The target is a LIM zinc-binding domain-containing protein from the nematode group Rhabditomorpha, and the sequence used here may be just one domain of it. The binder is an antibody Fv, made of paired heavy-chain and light-chain variable domains.

Target: MPPAEKCALCVKNVYRAEQFQCFGLLYHVNCFRCAECKQALRVEKANRSKTGELYCKVHFKLLEERQKRKMEEEENNNNCTIPAQIIIEP

Starting antibody: VH: QVQLQESGPGLVKPSETLSLTCTVSGGSLDYFYWSWIRQPPGKGLEWIGYIQVNEEPHYNPSLKSRVTISVDTAKNQFSLNLNSVTAADTAVYYCARLGYDDDSDDDDDIDGAVWGQGTPVTVSS VL: DIVMTQSPLSLPVTPGEPASMSCRSSQSLLNSLGTSYLDWYLQKPGQSPQLLIYLNRLRASGVSDRFSGSGSGTNFTLKISRVEAEDVGVYYCMQHSPTSATFGPGTKVDIK

Structure prediction before any mutation:
């Protein structure tokens, strides 16, 4: 079964003259942008998140820092508490 | 190194069109926000608008009805047209590359914005 | 639509001492990544503006670590830990988005 010729971001058809191929996926040239700042990305400098968004180097670093901080907060909250079976507070 | 240089007439008559060109050297126009900013004498900076290649330009709402920004990738230039000028349009006009670029492999620093030297424009009879 | 204000508009400073200035936006500039779309520029006398701090956190290339940004959302502060004579000029904050940018009115920093 041949793969779909669709952009990984907008899910619309990608024609051969208008595509980038990166991360094993196809993209429209104009979709190949940072999700945060919308700046056009160079193929060699693009970064892809686990959820499939593309980021420039700056915003990808900030995303990773934010995710690391969340993981550390969750670990600290779980270190010394009774296992949660019922959540009563927000 | 990316360098930007403004060019155009320094004197424009009222009601006419101000036309400026920014020539970009040492880099491609295909990335970044290419911007025009102005500064009236003794006053602060005012963003006029910007464009990315293959995108519609975006303009300051207060100027939108009179402004056109365009790109010529063959000449590696982008341009500003401001119609129906008055004395209030007298300013130093800057072109700038806005956006965040990292030309370093080590990623220690980000080059950030690059500005031209500015070109003074006077609107006078 | 976003209004940017800065205070003070004039800031006399003494070399060797710390200094700080404020920027406020009429709407939150916070994004989903926990950063704010706010940049700080310095325009030294007779020069083009230069970027100091972007995303209110990060120093541009070649900028001294004496400069730092703090705050979030609508309230931002630029700090200079130790003022030097070459720090004189006008400091502008700028909000930005993919569709627009707005400069604040500037804080003029002068030696006392």
């Amino acid at each position: 079964m041949p793969p779909a010729e669709k952009c990984a971001l907008c899910v619309k058809n990608v024609y051969r003259a208008e595509q980038f191929q990166c991360f094993g996926l196809l993209y429209h040239v104009n979709c190949f942008r940072c999700a945060e700042c919308k700046q056009a990305l160079r193929v060699e400098k693009a970064n892809r998140s686990k959820t499939g968004e593309l980021y420039c180097k700056v915003h990808f670093k900030l995303l990773e820092e934010r995710q690391k901080r969340k993981m550390e907060e969750e670990e600290n909250n779980n270190n010394c508490t009774i296992p949660a079976q019922i959540i009563i507070e927000p | 190194q990316v360098q930007l240089q403004e060019s155009g007439p320094g004197l424009v008559k009222p009601s006419e069109t101000l036309s400026l060109t920014c020539t970009v050297s040492g880099g491609s126009l295909d990335y970044f926000y290419w911007s025009w900013i102005r500064q009236p004498p003794g006053k602060g900076l005012e963003w006029i608008g910007y464009i990315q290649v293959n995108e519609e330009p975006h303009y300051n709402p207060s100027l939108k009805s009179r402004v056109t920004i365009s790109v010529d990738t063959a000449k590696n230039q982008f341009s500003l047209n401001l119609n129906s000028v008055t004395a209030a349009d007298t300013a130093v006009y800057y072109c700038a590359r806005l956006g965040y670029d990292d030309d370093s492999d080590d990623d220690d620093d980000i080059d950030g914005a690059v500005w031209g030297q500015g070109t003074p424009v006077t609107v006078s009879s | 639509d976003i209004v940017m204000t800065q205070s003070p508009l004039s800031l006399p400073v003494t070399p060797g001492e710390p200094a700080s200035m404020s920027c406020r936006s009429s709407q939150s500039l916070l994004n989903s990544l926990g950063t704010s779309y706010l940049d700080w520029y310095l325009q030294k006398p007779g020069q083009s503006p230069q970027l100091l701090i972007y995303l209110n956190r990060l120093r541009a290339s070649g900028v001294s670590d004496r400069f730092s940004g703090s705050g979030s959302g609508t309230n931002f502060t630029l700090k200079i830990s130790r003022v030097e004579a070459e720090d004189v000029g006008v400091y502008y904050c700028m909000q930005h988005s993919p569709t627009s940018a707005t400069f604040g009115p500037g804080t003029k920093v002068d030696i006392k």

The site combines loops and helices. The loops contribute E36 through R42, along with K45, while the helical parts supply N30, R33 and much of the stretch from K57 to R69. Numbering runs sequentially along each chain, without an antibody scheme, and residues with no chain label belong to the target.

All structures and outcomes here are computed predictions that no experiment has verified. Each mutant carries one or two swaps and is compared with the parent sequence, meaning the best design so far.

Heavy-chain G99K with light-chain L58F is predicted to be a neutral change. One swap puts a positive charge in CDR-H3, and the other adds an aromatic ring to CDR-L2. Neither the starting antibody nor this mutant can be placed reliably on the target, so there are no contacts to compare, and the swaps are dropped.

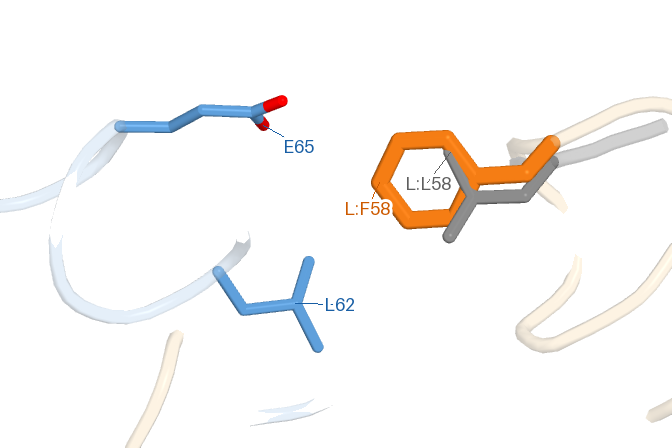
Light-chain L58F near target L62 and E65, with the old binder laid onto the new pose, the old side chain gray, the new one orange and target residues blue. These views use one predicted model apiece and draw its polar contacts as dashes; the text follows the consensus of the predictions, so the two can differ.

The expected effect of heavy-chain S104D on binding is nil. It adds another aspartate to an already acidic CDR-H3, but the antibody's position remains uncertain and the parent sequence stays.

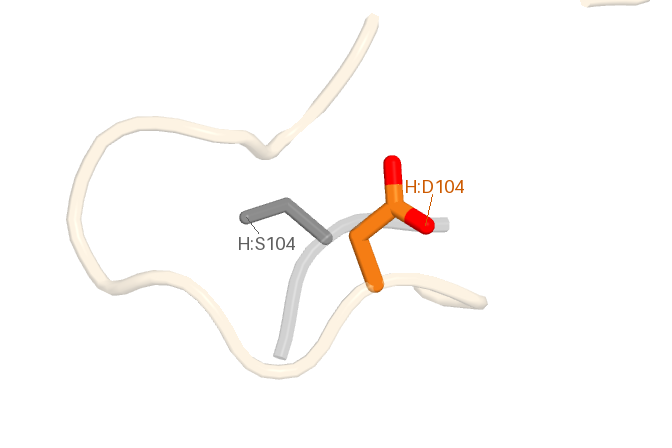
Heavy-chain S104D, with no target residue close enough to draw.

Against the parent sequence, heavy-chain Q52V is predicted to bind more weakly. Valine takes away this CDR-H2 side chain's ability to form hydrogen bonds. That may be the cost, though neither version has a dependable pose to confirm it. Glutamine stays.

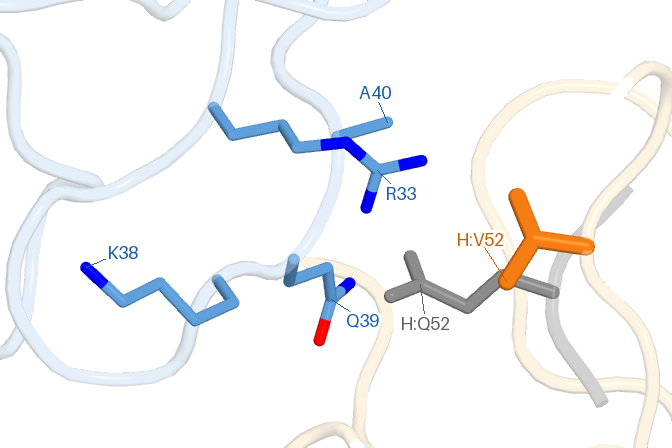
Heavy-chain Q52V with target R33, K38, Q39 and A40.

Light-chain Y54L with light-chain P98R comes out about even in the predictions. A framework ring gives way to a smaller hydrophobic side chain, and CDR-L3 trades a rigid proline for a flexible, charged arginine. The docking is still unresolved, and neither swap is kept.

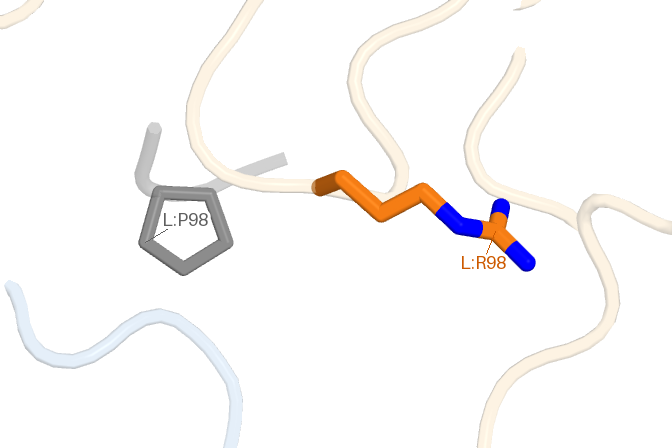
Light-chain P98R, with the old binder overlaid on the new pose and no target residue near enough to show.

For heavy-chain D107E, the computed effect on binding is negligible. Glutamate keeps the negative charge in CDR-H3 and reaches one carbon farther, but no clear binding mode emerges, so aspartate remains.

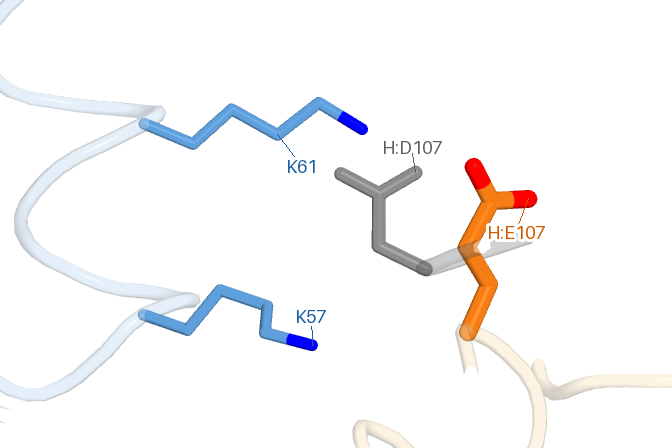
Heavy-chain D107E with target K57 and K61.

Light-chain N31Q is modelled as equivalent to the parent sequence. This is another one-carbon extension, now of an amide in CDR-L1. It also leaves the interface undefined and is set aside.

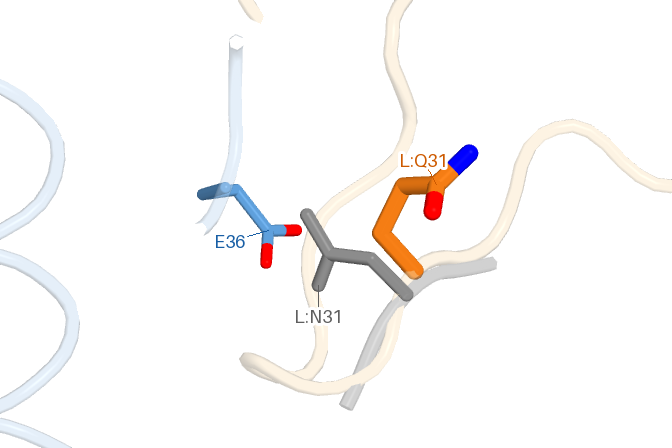
Light-chain N31Q beside target E36.

Light-chain Y37R is predicted to make a far better binder. With tyrosine at this CDR-L1 position the antibody has no reliable placement, whereas with arginine it settles onto the target and forms a salt bridge with E36. That glutamate is a negative charge in a loop region otherwise rich in positive ones, and pairing with it plausibly anchors the antibody in one orientation. This mutant becomes the parent sequence.

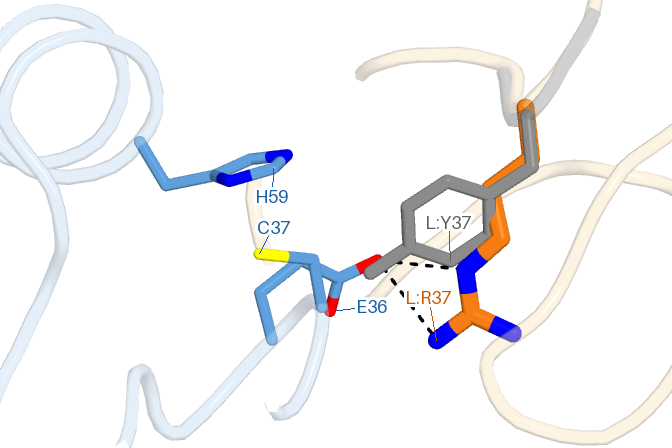
Light-chain Y37R with target E36, C37 and H59.

The predicted effect of heavy-chain D102Y with light-chain L55W is strongly unfavorable. Beforehand, the CDR-H3 aspartate hydrogen-bonds through its backbone to K45, and the CDR-L2 leucine grazes V58, H59 and L62. Afterward, the complex loses its defined pose. Removing a negative charge near a lysine could be responsible, as could crowding the helix with tryptophan. Both swaps are discarded.

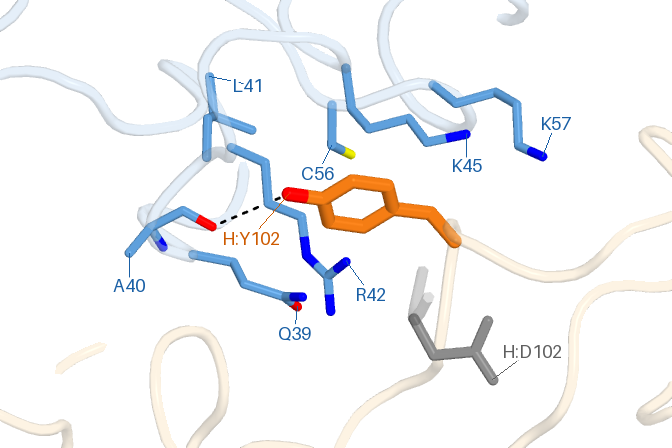
Heavy-chain D102Y among target residues including R42, K45 and K57.

Compared with the parent sequence, heavy-chain E55A with light-chain H96R is expected to bind more strongly. The CDR-H2 glutamate lies against R33 in a salt bridge, while alanine hardly reaches it. In CDR-L3, neither histidine nor arginine holds a lasting contact with the target.

The gains appear elsewhere: heavy-chain Y100 now rests on C37 and makes a backbone hydrogen bond to Q39, and light-chain L55 settles against H59. Better seating may outweigh the lost salt bridge, though neither swap can be credited alone. Both carry forward.

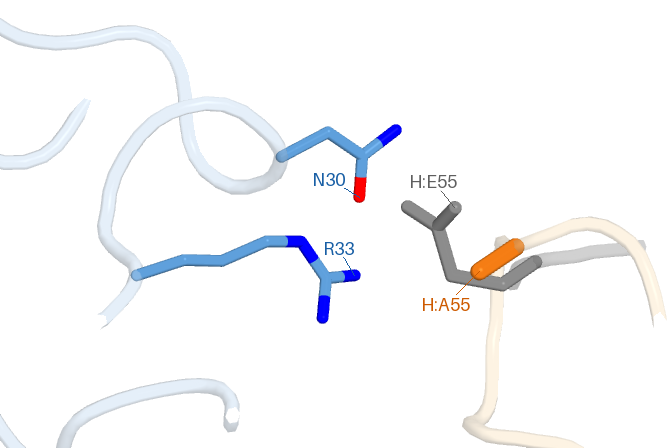
Heavy-chain E55A with target N30 and R33.

Light-chain L55Y gives a far worse predicted binder. Where leucine packs against H59, tyrosine covers V58, H59 and L62 and adds a hydrogen bond to H59. However, heavy-chain Y100 loses its packing with C37 and H59, and light-chain R57 ends up near the similarly charged R69. The ring seems to win its contacts at its neighbors' expense, which would also fit the earlier mutant with tryptophan here. Leucine stays.

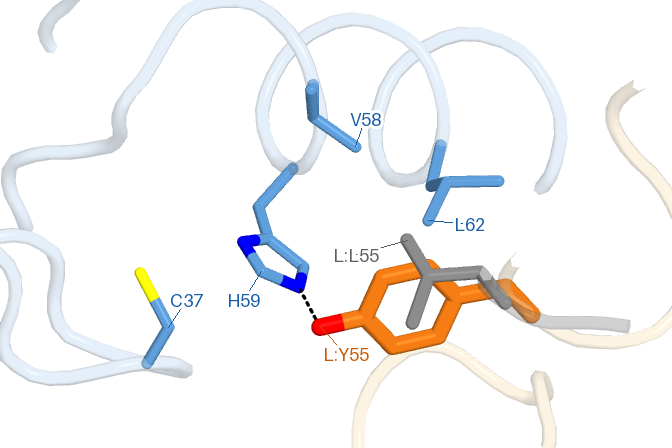
Light-chain L55Y with target C37, V58, H59 and L62.

For light-chain T35L with light-chain Y54L, the computed effect on binding is very unfavorable. The CDR-L1 position touches L62 as either threonine or leucine. The framework tyrosine, though, leans on V58, and its shorter replacement finds no stable partner. Light-chain L55 also loses its packing with H59, while heavy-chain D109 gains a backbone hydrogen bond to K57.

Thinner coverage of the helix is a likely cause, and the pair is dropped. Light-chain Y54L also appears in an earlier neutral mutant, where there may have been no settled interface to damage.

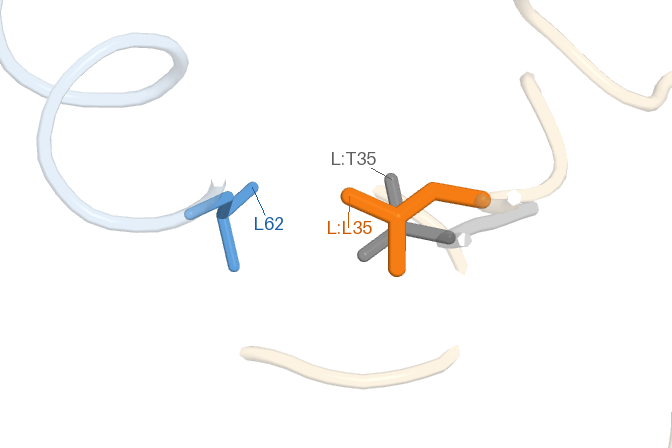
Light-chain T35L beside target L62.

Heavy-chain N54D with light-chain T35F is modelled as weaker than the parent sequence. Locally little changes: the CDR-H2 position still skims N30 and R33, and the CDR-L1 position still meets L62. Farther off, heavy-chain S104 gains a hydrogen bond to K45 and heavy-chain D106 a salt bridge with R42. Yet heavy-chain Y100 loses its C37 and Q39 contacts, and light-chain L55 its packing with H59. Those losses apparently matter more, and neither swap is kept.

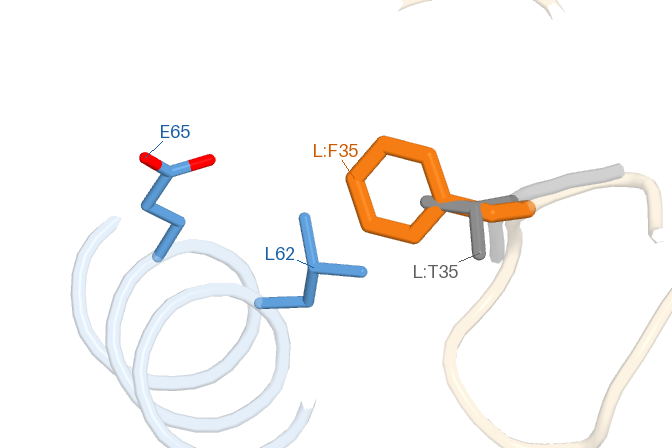
Light-chain T35F with target L62 and E65.

Light-chain R57Q is predicted to be neutral. The CDR-L2 arginine forms a salt bridge with E65, whereas glutamine only brushes L62. The bridge may be worth little because the target's positive R69 lies on the same face of the helix. The parent sequence keeps its arginine.

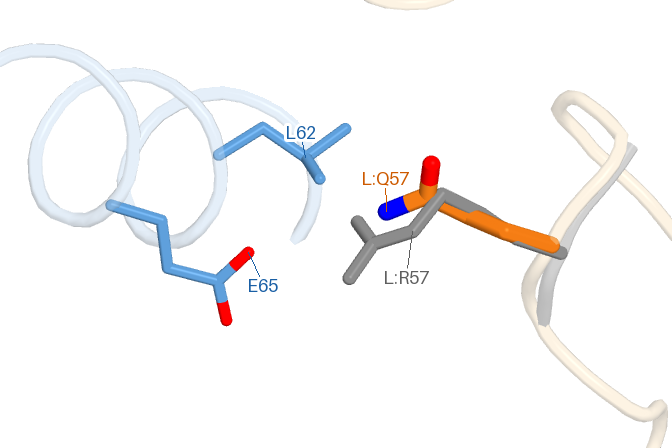
Light-chain R57Q with target L62 and E65.

The expected effect of heavy-chain Q52W on binding is unfavorable. Glutamine hydrogen-bonds to R33 and to the backbone of K38 and A40, while tryptophan offers only packing against R33 and A40. Heavy-chain Y33 gives up its bond to the C37 backbone and its contact with Q39, and heavy-chain Y100 slips off C37.

New contacts from heavy-chain Y33 to K38 and heavy-chain D102 to K45 do not appear to compensate. Together with the valine result, this suggests that the position needs a slender hydrogen-bonding side chain, and glutamine is retained.

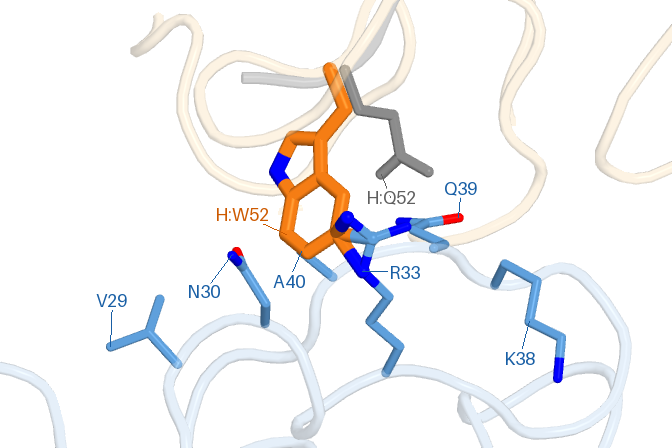
Heavy-chain Q52W among target residues including R33, K38, Q39 and A40.

Set against the parent sequence, light-chain S32T is equivalent in predicted binding. The CDR-L1 serine makes glancing contact with E36 and R66. With threonine, the backbone hydrogen-bonds to R66, and heavy-chain D102 picks up a salt bridge with K57. The contacts do not explain why these additions bring no benefit, and serine stays.

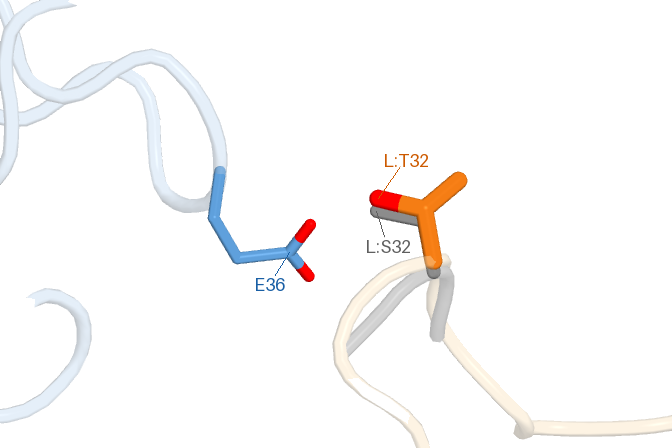
Light-chain S32T beside target E36.

Heavy-chain L98F with light-chain A60N is predicted to make a better binder. The CDR-H3 leucine just reaches Q39, and phenylalanine has no persistent target contact. Neither does the CDR-L2 position, before or after. Farther along CDR-H3, however, three hydrogen bonds appear: heavy-chain D102 to the backbone of K57, the heavy-chain D103 backbone to K45, and the heavy-chain S104 backbone to K57. The pair may help shape the loop indirectly, though their contributions cannot be separated. Both are kept.

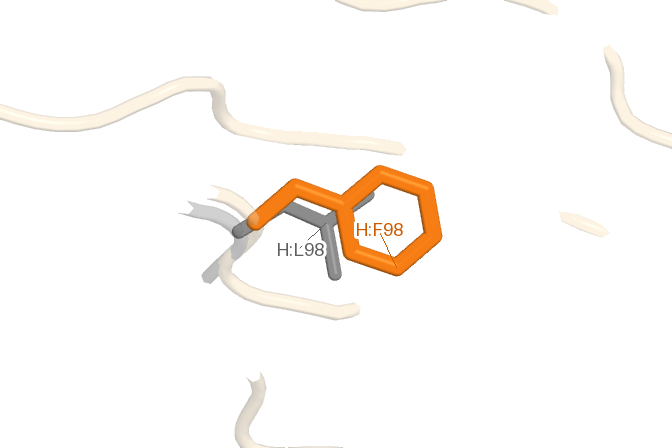
Heavy-chain L98F, with no target residue within drawing range.

This last mutant is the best design overall, combining heavy-chain E55A and L98F with light-chain Y37R, A60N and H96R. It is predicted to be far better than the start, with moderate confidence in the modelled interface.

Final antibody: VH: QVQLQESGPGLVKPSETLSLTCTVSGGSLDYFYWSWIRQPPGKGLEWIGYIQVNAEPHYNPSLKSRVTISVDTAKNQFSLNLNSVTAADTAVYYCARFGYDDDSDDDDDIDGAVWGQGTPVTVSS VL: DIVMTQSPLSLPVTPGEPASMSCRSSQSLLNSLGTSRLDWYLQKPGQSPQLLIYLNRLRNSGVSDRFSGSGSGTNFTLKISRVEAEDVGVYYCMQRSPTSATFGPGTKVDIK

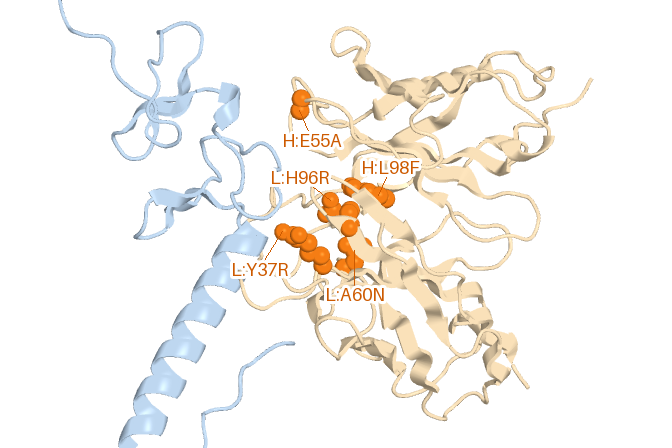
The final complex, with the target pale blue, the binder pale orange and side chains that differ from the start as orange spheres.

For this target, the predictions favor charges matched to each patch of the site. The clearest case is light-chain R37 facing E36, which also hydrogen-bonds with light-chain N31. The basic patch is met by an acidic CDR-H3: heavy-chain D101 and D103 pair with target R42, heavy-chain D105 with K45, and heavy-chain D107 with K57 and K61.

Along the target's loop, they favor hydrogen bonds to the exposed backbone, supplied by heavy-chain Q52 and heavy-chain Y33, with the ring of heavy-chain Y100 spanning C37, V58 and H59. On the helix, they favor well-fitted hydrophobic side chains: aromatic light-chain Y54 on V58, compact light-chain L55 on H59, and light-chain L33 against H59 and L63.

The predictions argue against a hydrophobic replacement for heavy-chain Q52 or a large ring in place of light-chain L55. Enlarging light-chain T35, shrinking light-chain Y54 and removing the charge of heavy-chain D102 also look risky, although that evidence comes only from paired swaps. Above all, they discourage adding a local contact at the expense of the packing around C37 and H59.